Nanobody mutations at a helical site on an HPt domain

How does a binder cover greasy side chains when carboxylates lie right beside them? Hydrophobic groups favor burial, while acids give up their water at a cost unless they find new partners. The target here, an HPt domain-containing protein from Prolixibacteraceae, poses this problem on a mostly helical surface where phenylalanine, methionine and isoleucine sit among glutamates.

The target sequence, which may be one domain of the protein: MDNTFQHIDPSQIETLAGGDKEFIKEMAEIFLEQIEEFVTNMGSFLQEKNWEKLAREAHTAKSSAMTFGMDDTGNLLKKIQLECEANNLDDVPGMVEDAISQLQAASPEVQELL

The starting binder, a nanobody (VHH): QLQLVESGGGLVQAGGSLRLSCTASGFVIGMGWFRQGPGKEREFVASISRSGTRTYYADSVKGRFTISRDNAKNTLYLQMNSLKSEDTAVYYCAALVDLANFSSLPRGVADYWGKGTRVTVSS

Predicted complex (target, then binder):
């Protein structure tokens, strides 16, 4: 696959799949659904100031993003998780907006794996 | 915290049928059923991928049990037919939320577990 991805790196999921193209398609379909859920939930939890739920959502989003090779986004999501857990909230709204933007920007590239 | 709530357990005669349900309180990837019989270790029963296209069954239940899911209701089902006394167990719902664990349920690894629903098959 000679694609110029800006946001994802599918090499990790290609290794997990071992040549099984249906495995990659299923993971991509799941990640597309998760992106919508992560965006909705993180936005809602931020608005509600539910820092515990925001941290858990960010943790799950980090794992999925890193599975698709989105390491910078994953590190941002990890920081959101840790800052919420430590009650260091000043930068959290801006970081959540950035993470949402990065997840949404990845969706067209994930769709190319279908 | 994700919650998994099972229902549908009960007492049933051998040869009978029972349908278990499990509702998740949030987004889940793979889901599955495990069971623990009297004096036994918890064992895998069946699992299903989020799309429904990948299903796995323990050999002991193949042909008798059918796993399915309804993602709009966030609900997992297990149709159990031709029940035997050996099927007596507490049945646990299990779910994955971590994409890195996409295919781990047949190996007994799950991110969340329900509290279980009791199935008793009388002879």
């Amino acid at each position: 696959m000679d694609n110029t991805f800006q946001h994802i790196d599918p090499s990790q999921i290609e290794t997990l799949a071992g040549g099984d193209k249906e495995f990659i398609k299923e993971m991509a379909e799941i990640f597309l659904e998760q992106i919508e859920e992560f965006v909705t939930n993180m936005g809602s939890f931020l608005q509600e100031k539910n820092w515990e739920k925001l941290a858990r959502e960010a943790h799950t989003a980090k794992s999925s993003a890193m599975t698709f090779g989105m390491d910078d986004t994953g590190n941002l999501l990890k920081k959101i998780q840790l800052e919420c857990e430590a009650n260091n909230l000043d930068d959290v709204p801006g970081m959540v907006e950035d993470a949402i933007s990065q997840l949404q920007a990845a969706s067209p590239e994930v769709q190319e794996l279908l | 915290q994700l919650q998994l709530v099972e229902s549908g357990g009960g007492l049933v005669q051998a040869g009978g049928s029972l349908r278990l349900s499990c509702t998740a309180s949030g987004f889940v990837i793979g889901m599955g059923w495990f069971r623990q019989g009297p004096g036994k270790e918890r064992e895998f029963v069946a699992s299903i991928s989020r799309s429904g296209t990948r299903t796995y069954y323990a050999d002991s239940v193949k042909g008798r049990f059918t796993i399915s899911r309804d993602n709009a209701k966030n609900t997992l089902y297990l149709q159990m037919n031709s029940l035997k006394s050996e099927d007596t167990a507490v049945y646990y719902c299990a779910a994955l939320v971590d994409l890195a664990n996409f295919s781990s349920l047949p190996r007994g690894v799950a991110d969340y577990w329900g509290k279980g629903t009791r199935v008793t098959v009388s002879s």

Every structure and outcome below is a computed prediction, untested at the bench. Residues are numbered sequentially along each chain, not by an antibody scheme.

At the start, binder Leu99 nestles among target Met27, Ile30, Phe31, Ser64 and Phe68, while binder Phe102 covers target Phe23, Glu26, Met27 and Ile30. Binder Arg50 pairs with target Glu33, and binder Arg54 with target Asp20 and Glu26. Each candidate mutates the working design, the best binder so far, and is compared with it. Mutations carry forward only where stated.

With I29K, the candidate is expected to be a much weaker binder. Binder Ile29 rests against target Ile30, and the lysine variant cannot be placed reliably on the target. A charge may be costly at this hydrophobic contact.

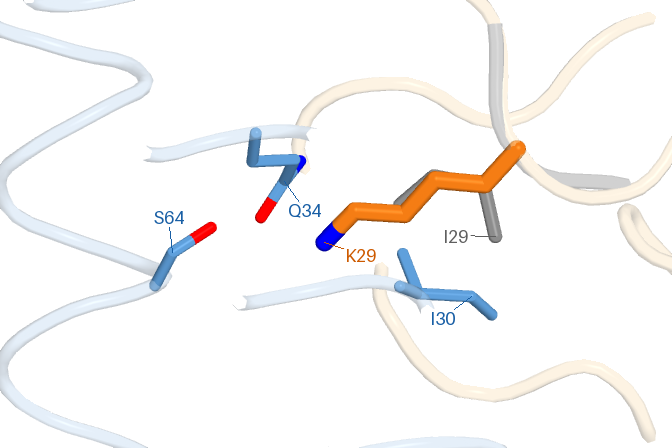
I29K, overlaid on the earlier design's pose near target Ile30, Gln34 and Ser64, with the old side chain gray, the new one orange and target residues blue. Throughout, dashed lines are the polar contacts of just the one model drawn; only those that persist from model to model count as bonds in the text.

S51H is predicted to improve binding. Binder Ser51 hydrogen-bonds to target Glu26, whereas histidine lies against Glu29 and hydrogen-bonds to Glu33. The polar ring seems to suit this row of acids by reaching farther along the helix. This candidate becomes the working design.

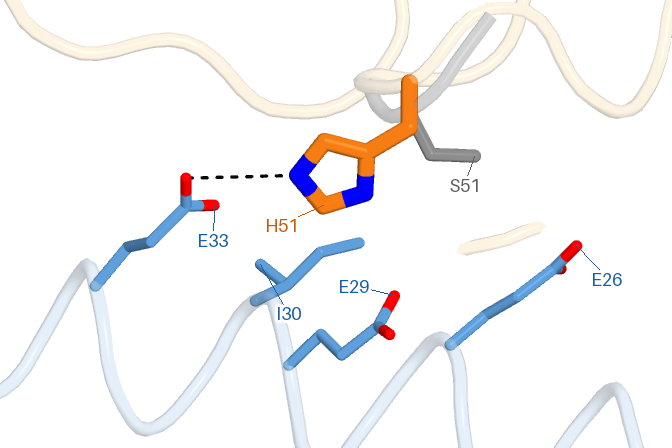
S51H beside target Glu26, Glu29, Ile30 and Glu33.

R54K with F102Y is expected to leave affinity about the same. Binder Lys54 loses arginine's salt bridges to target Asp20 and Glu26, while tyrosine keeps phenylalanine's contacts. Target Glu26 also trades a hydrogen bond with binder Thr53 for one with binder His51. Losses and gains may cancel.

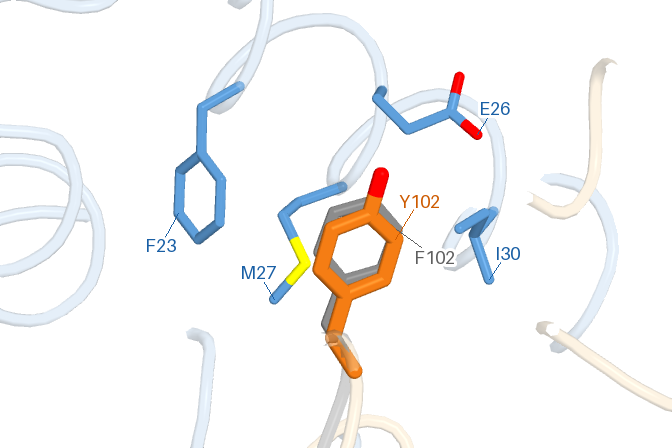
F102Y against target Phe23, Glu26, Met27 and Ile30.

Together, F27R and V97L are predicted to impair binding severely. Binder Phe27 lies across target Glu33, Gln34 and Glu37; arginine leaves the first two and forms salt bridges with Glu37 and Glu57. Binder Leu97 loses valine's backbone hydrogen bond to target Gln34 and only grazes Thr60. The new charge pairs apparently cannot replace the lost fit, though either mutation could be responsible.

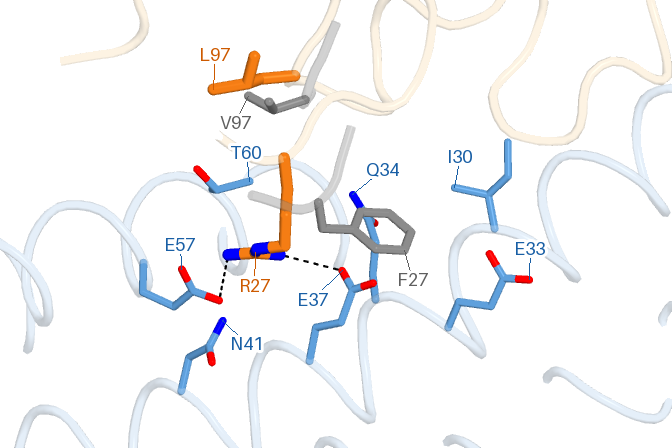
F27R and V97L with target Glu33, Gln34, Glu37, Glu57 and Thr60.

T53V is expected to make little difference. Binder Thr53 hydrogen-bonds to target Glu26, and the similarly shaped valine leans on that residue instead. The hydroxyl therefore looks dispensable here. The working design keeps threonine.

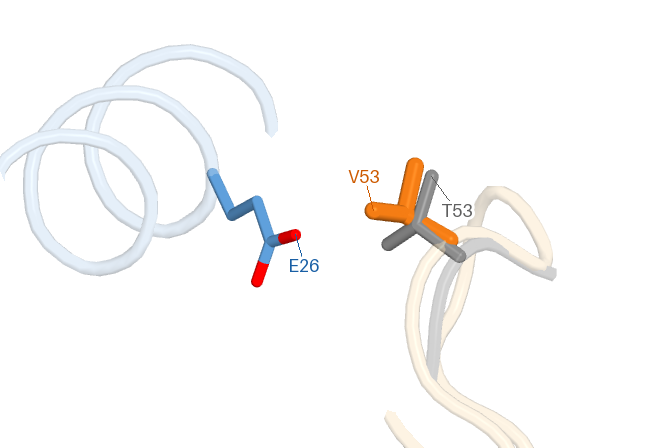
T53V next to target Glu26.

Combining F27K and R50A is expected to reduce affinity sharply, and no dependable complex emerges. The binder gives up both the ring spanning target Glu33, Gln34 and Glu37 and the arginine that touches Ile30 and pairs with Glu33. The two losses cannot be weighed separately.

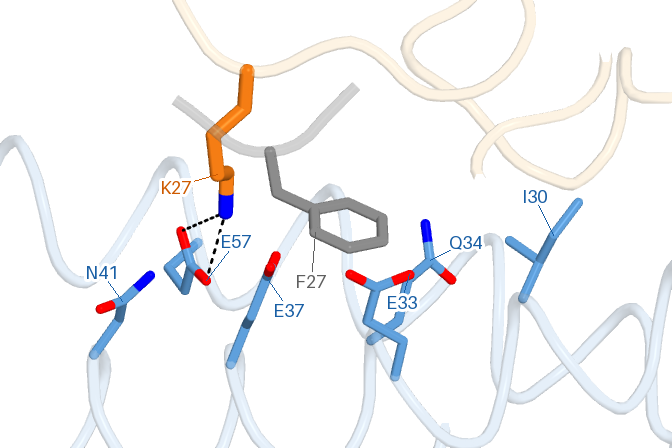
F27K near target Glu33, Gln34 and Glu37.

The candidate carrying F27Y and H51K is expected to be a weaker binder. Binder Tyr27 retains the ring's contacts and adds a hydrogen bond to target Glu33. Binder Lys51 lies along target Glu26 and Glu29, replacing histidine's hydrogen bond to Glu33 with a salt bridge. These contacts look favorable and do not explain the decline.

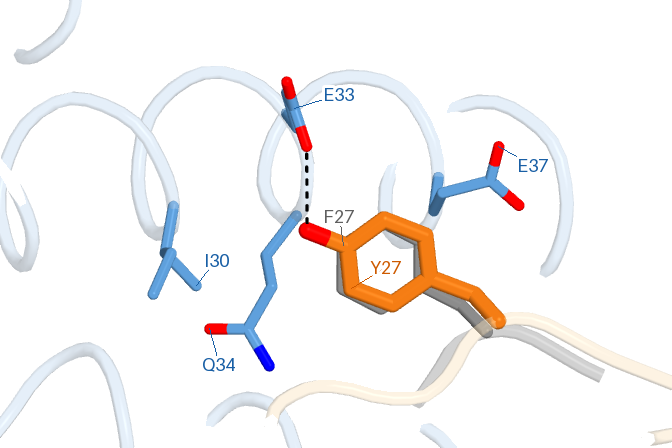
F27Y with target Ile30, Glu33, Gln34 and Glu37.

V97Y plus S103I is expected to hurt. Binder Tyr97 still meets target Thr60 but loses the backbone hydrogen bond to Gln34, while binder Ile103 presses on target Phe23, which serine only skims. The bulky tyrosine may displace the backbone, although its effect is not isolated.

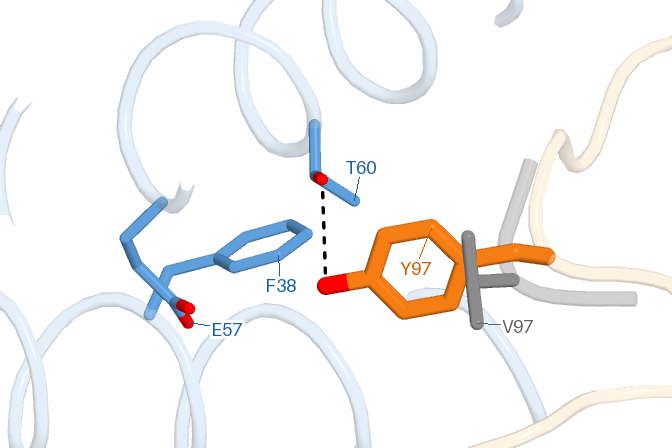
V97Y near target Phe38, Glu57 and Thr60.

F102M is predicted to leave binding roughly unchanged. Methionine keeps the ring's contacts with target Phe23, Glu26 and Met27 but lets go of Ile30, which binder Phe27 now touches. An aromatic ring seems unnecessary at binder position 102.

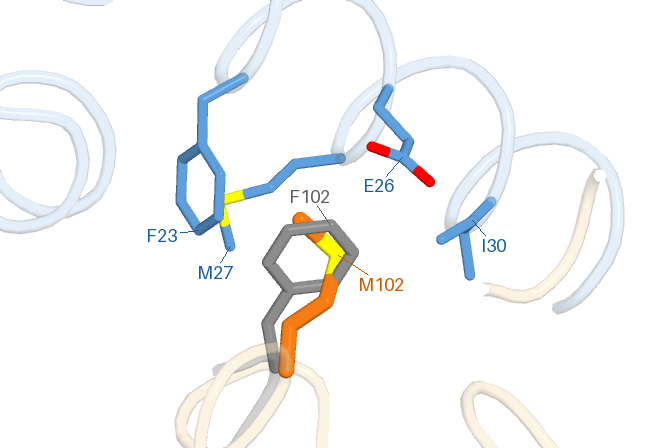
F102M beside target Phe23, Glu26, Met27 and Ile30.

At the same position, F102R is expected to hurt greatly, leaving no trustworthy binding arrangement. Although target Glu26 is close, the phenylalanine being replaced also covers Phe23, Met27 and Ile30. That hydrophobic surface probably offers a guanidinium group too little in exchange for its water.

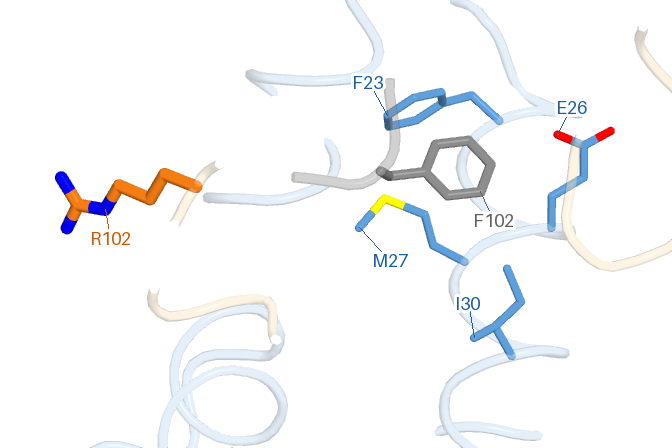
F102R, overlaid on the earlier design's pose, with target Phe23, Glu26, Met27 and Ile30.

T55I with F102I is expected to enhance affinity. Binder Ile102 keeps contact with target Phe23 and Met27, dropping Glu26 and Ile30, and binder Ser49 gains a hydrogen bond to target Glu26. Binder position 55 has no consistent target contact before or after. A compact hydrophobe may fit position 102 well, but the contacts do not establish which mutation helps. Both enter the working design.

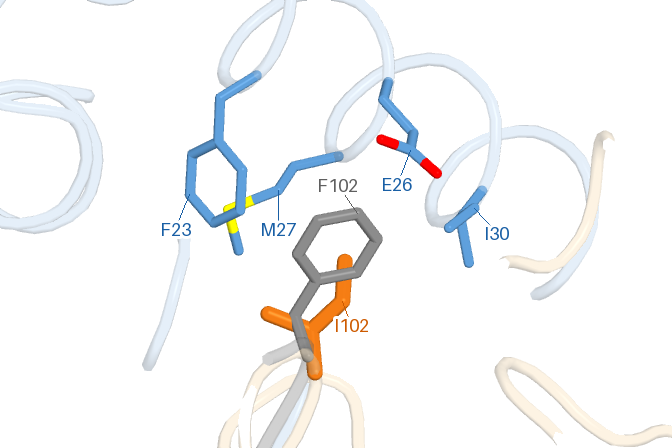
F102I with target Phe23, Glu26, Met27 and Ile30.

S49F is predicted to impair binding. The new ring reaches target Phe23 at the price of serine's hydrogen bond to Glu26. Binder Thr53 also loses its bond to that glutamate, and binder Arg50 leaves target Ile30. The added hydrophobic contact probably fails to repay the acid's loss of partners.

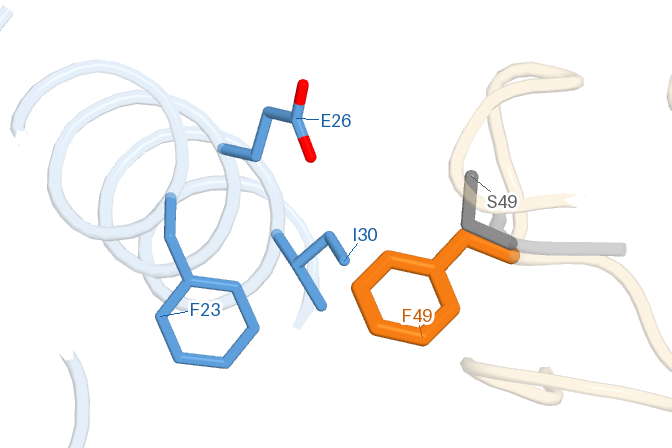
S49F near target Phe23, Glu26 and Ile30.

With F27I, the nanobody is expected to be a far weaker binder. Where phenylalanine spans target Glu33, Gln34 and Glu37, isoleucine reaches only Glu37. This single mutation suggests that hydrophobicity alone is insufficient, and that a broad, flat ring matters for covering these long side chains.

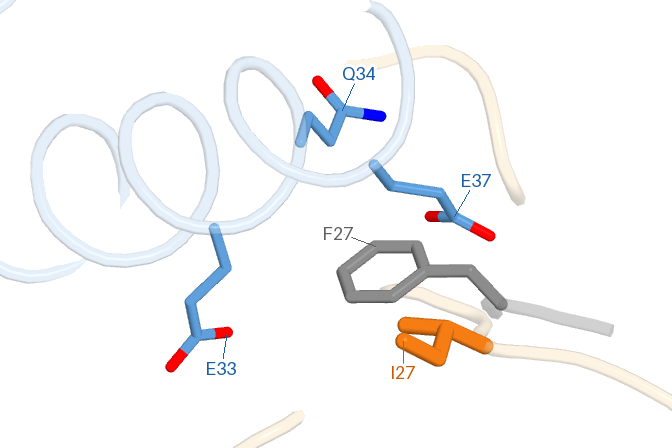
F27I against target Glu33, Gln34 and Glu37.

H51S and S103A together are expected to reduce affinity. Binder Ser51 returns to target Glu26, abandoning histidine's contacts with Glu29 and Glu33, and binder Thr53 loses its hydrogen bond to target Glu26. Binder Ala103 forfeits only a faint touch on target Phe23, so the loss of histidine is the likelier cause.

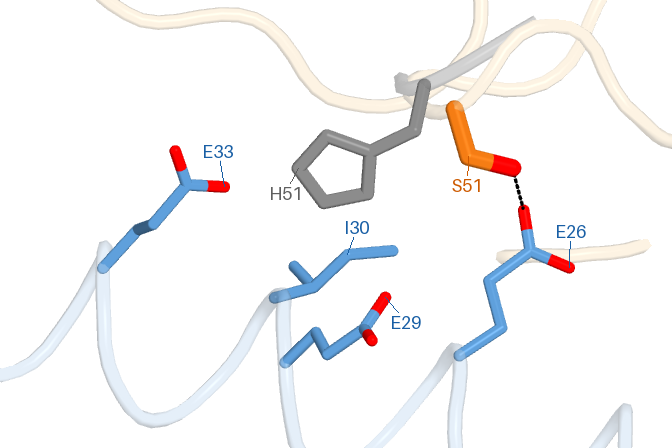
H51S beside target Glu26, Glu29, Ile30 and Glu33.

S49T plus T53V is expected to help. Binder Thr49 keeps serine's hydrogen bond to target Glu26 and adds contact with Phe23. Binder Val53, lacking threonine's hydroxyl, settles against target Glu22, Phe23 and Glu26. That last glutamate loses its salt bridge with binder Arg54 but gains backbone hydrogen bonds from binder His51, Gly52 and Val53.

Since T53V alone is neutral in an earlier background, the gain may come from S49T or from the combination, which seems to cover the target's ring while satisfying the adjacent acid. The working design takes both mutations.

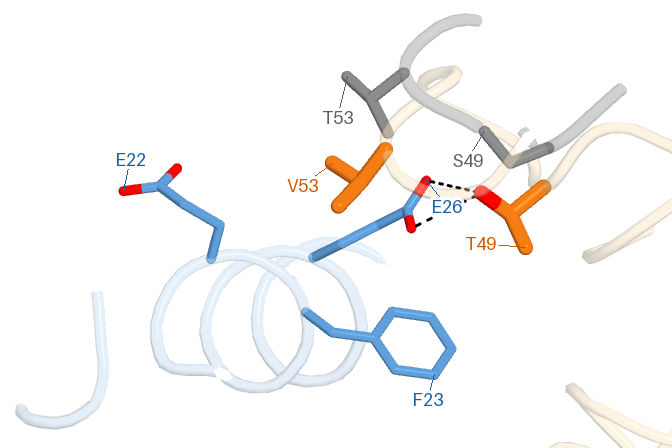
S49T and T53V with target Glu22, Phe23 and Glu26.

A100S with S103L is expected to neither help nor hurt. Binder position 100 remains at the fringe, brushing target Thr67. Binder Leu103 turns serine's marginal contact into packing against target Leu16 and Phe23, but binder Thr49 loses its own contact with that phenylalanine, perhaps an even trade.

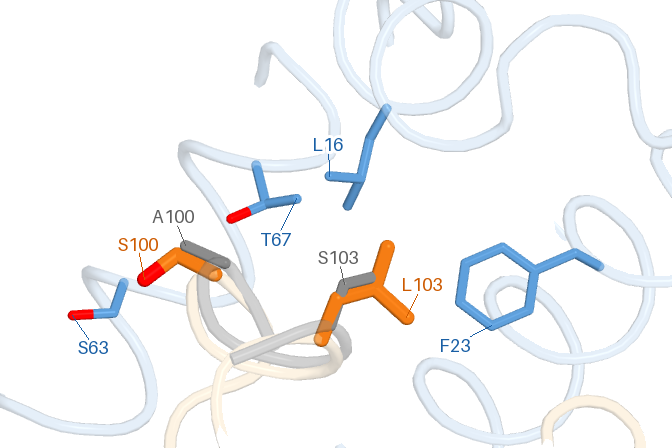
A100S and S103L near target Leu16, Phe23, Ser63 and Thr67.

The pairing of V53A and L99N is predicted to impair binding. Binder Ala53 keeps its backbone bond to target Glu26 but no longer reaches Glu22. Binder Asn99 hydrogen-bonds to target Gln34 and Ser64 while surrendering leucine's contacts with Met27, Ile30, Phe31 and Phe68. Binder Val97 also loses its backbone bond to target Gln34. Vacating the hydrophobic pocket is a plausible cause, though V53A may contribute.

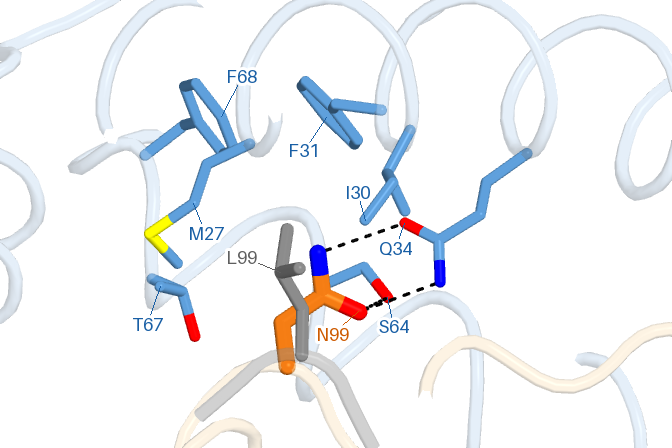
L99N among target Met27, Ile30, Phe31, Gln34, Ser64 and Phe68.

I29V with A100S is predicted to bind about as well as the working design. Binder Val29 touches target Ile30 as isoleucine does, and binder Ser100, like alanine, only skims target Leu16, Ser63 and Thr67. Both conservative changes seem tolerated, but neither is kept.

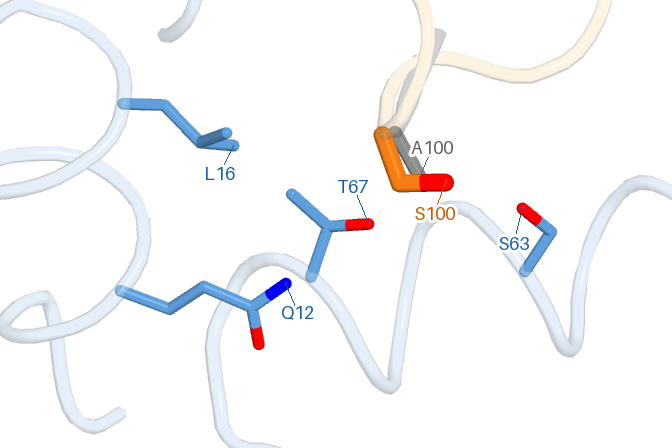
A100S near target Gln12, Leu16, Ser63 and Thr67.

H51S on its own is expected to reduce affinity greatly. Serine hydrogen-bonds to target Glu26 but lacks histidine's packing on Glu26 and Glu29 and its bond to Glu33. Binder Gly52 loses its backbone bond too, and binder Thr49 and Arg50 lose hydrophobic contacts, although binder Arg54 regains its salt bridge with target Glu26. Histidine may therefore help seat the whole loop.

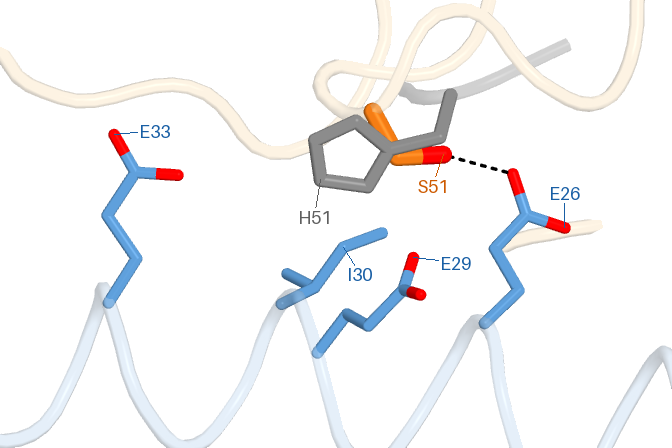
H51S with target Glu26, Glu29, Ile30 and Glu33.

The best design overall carries S49T, S51H, T53V, T55I and F102I. It is expected to be a much stronger binder than the starting nanobody, and its interface is modelled with confidence.

Its sequence: QLQLVESGGGLVQAGGSLRLSCTASGFVIGMGWFRQGPGKEREFVASITRHGVRIYYADSVKGRFTISRDNAKNTLYLQMNSLKSEDTAVYYCAALVDLANISSLPRGVADYWGKGTRVTVSS

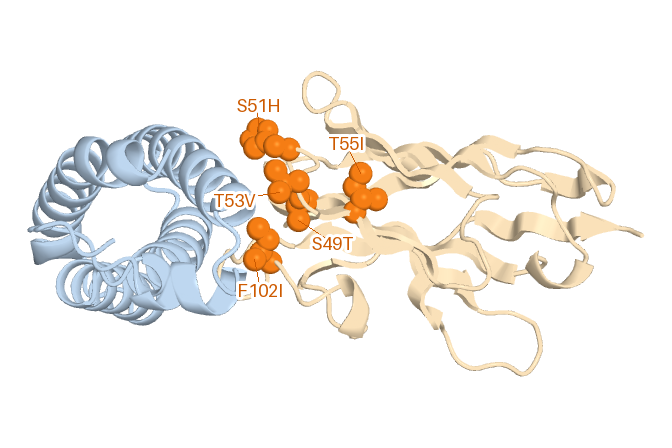
The whole final complex, with the target pale blue, the binder pale orange and side chains that differ from the start as orange spheres.

The predictions favor a binder that meets the target's hydrophobic patch with uncharged, greasy side chains. Binder Leu99 fills the pocket lined by target Met27, Ile30, Phe31 and Phe68, and isoleucine or valine at binder position 29 covers target Ile30. Binder position 102, over target Phe23 and Met27, accepts several largely nonpolar shapes, with isoleucine in the best design.

Along the acidic stretch, the predictions favor rings and well-placed hydrogen bonds. Binder Phe27 spans target Glu33, Gln34 and Glu37, and binder His51 reaches from target Glu26 to Glu33. The small, branched binder residues Thr49 and Val53 cover target Phe23, while the threonine hydroxyl and the loop backbone satisfy Glu26. Binder Arg50 and Arg54 retain salt bridges to target Glu33 and Asp20, and binder Val97 and Asp98 hydrogen-bond to target Gln34 and Ser63.

The clearest things to avoid in the binder are a positive charge at position 29 or 102 and loss of the ring at 27 or 51. A bulky ring at 49 is also disfavored, as, less certainly, are larger residues at 97 and a polar one at 99. Despite the target's many acids, no candidate that introduces lysine or arginine is predicted to improve binding.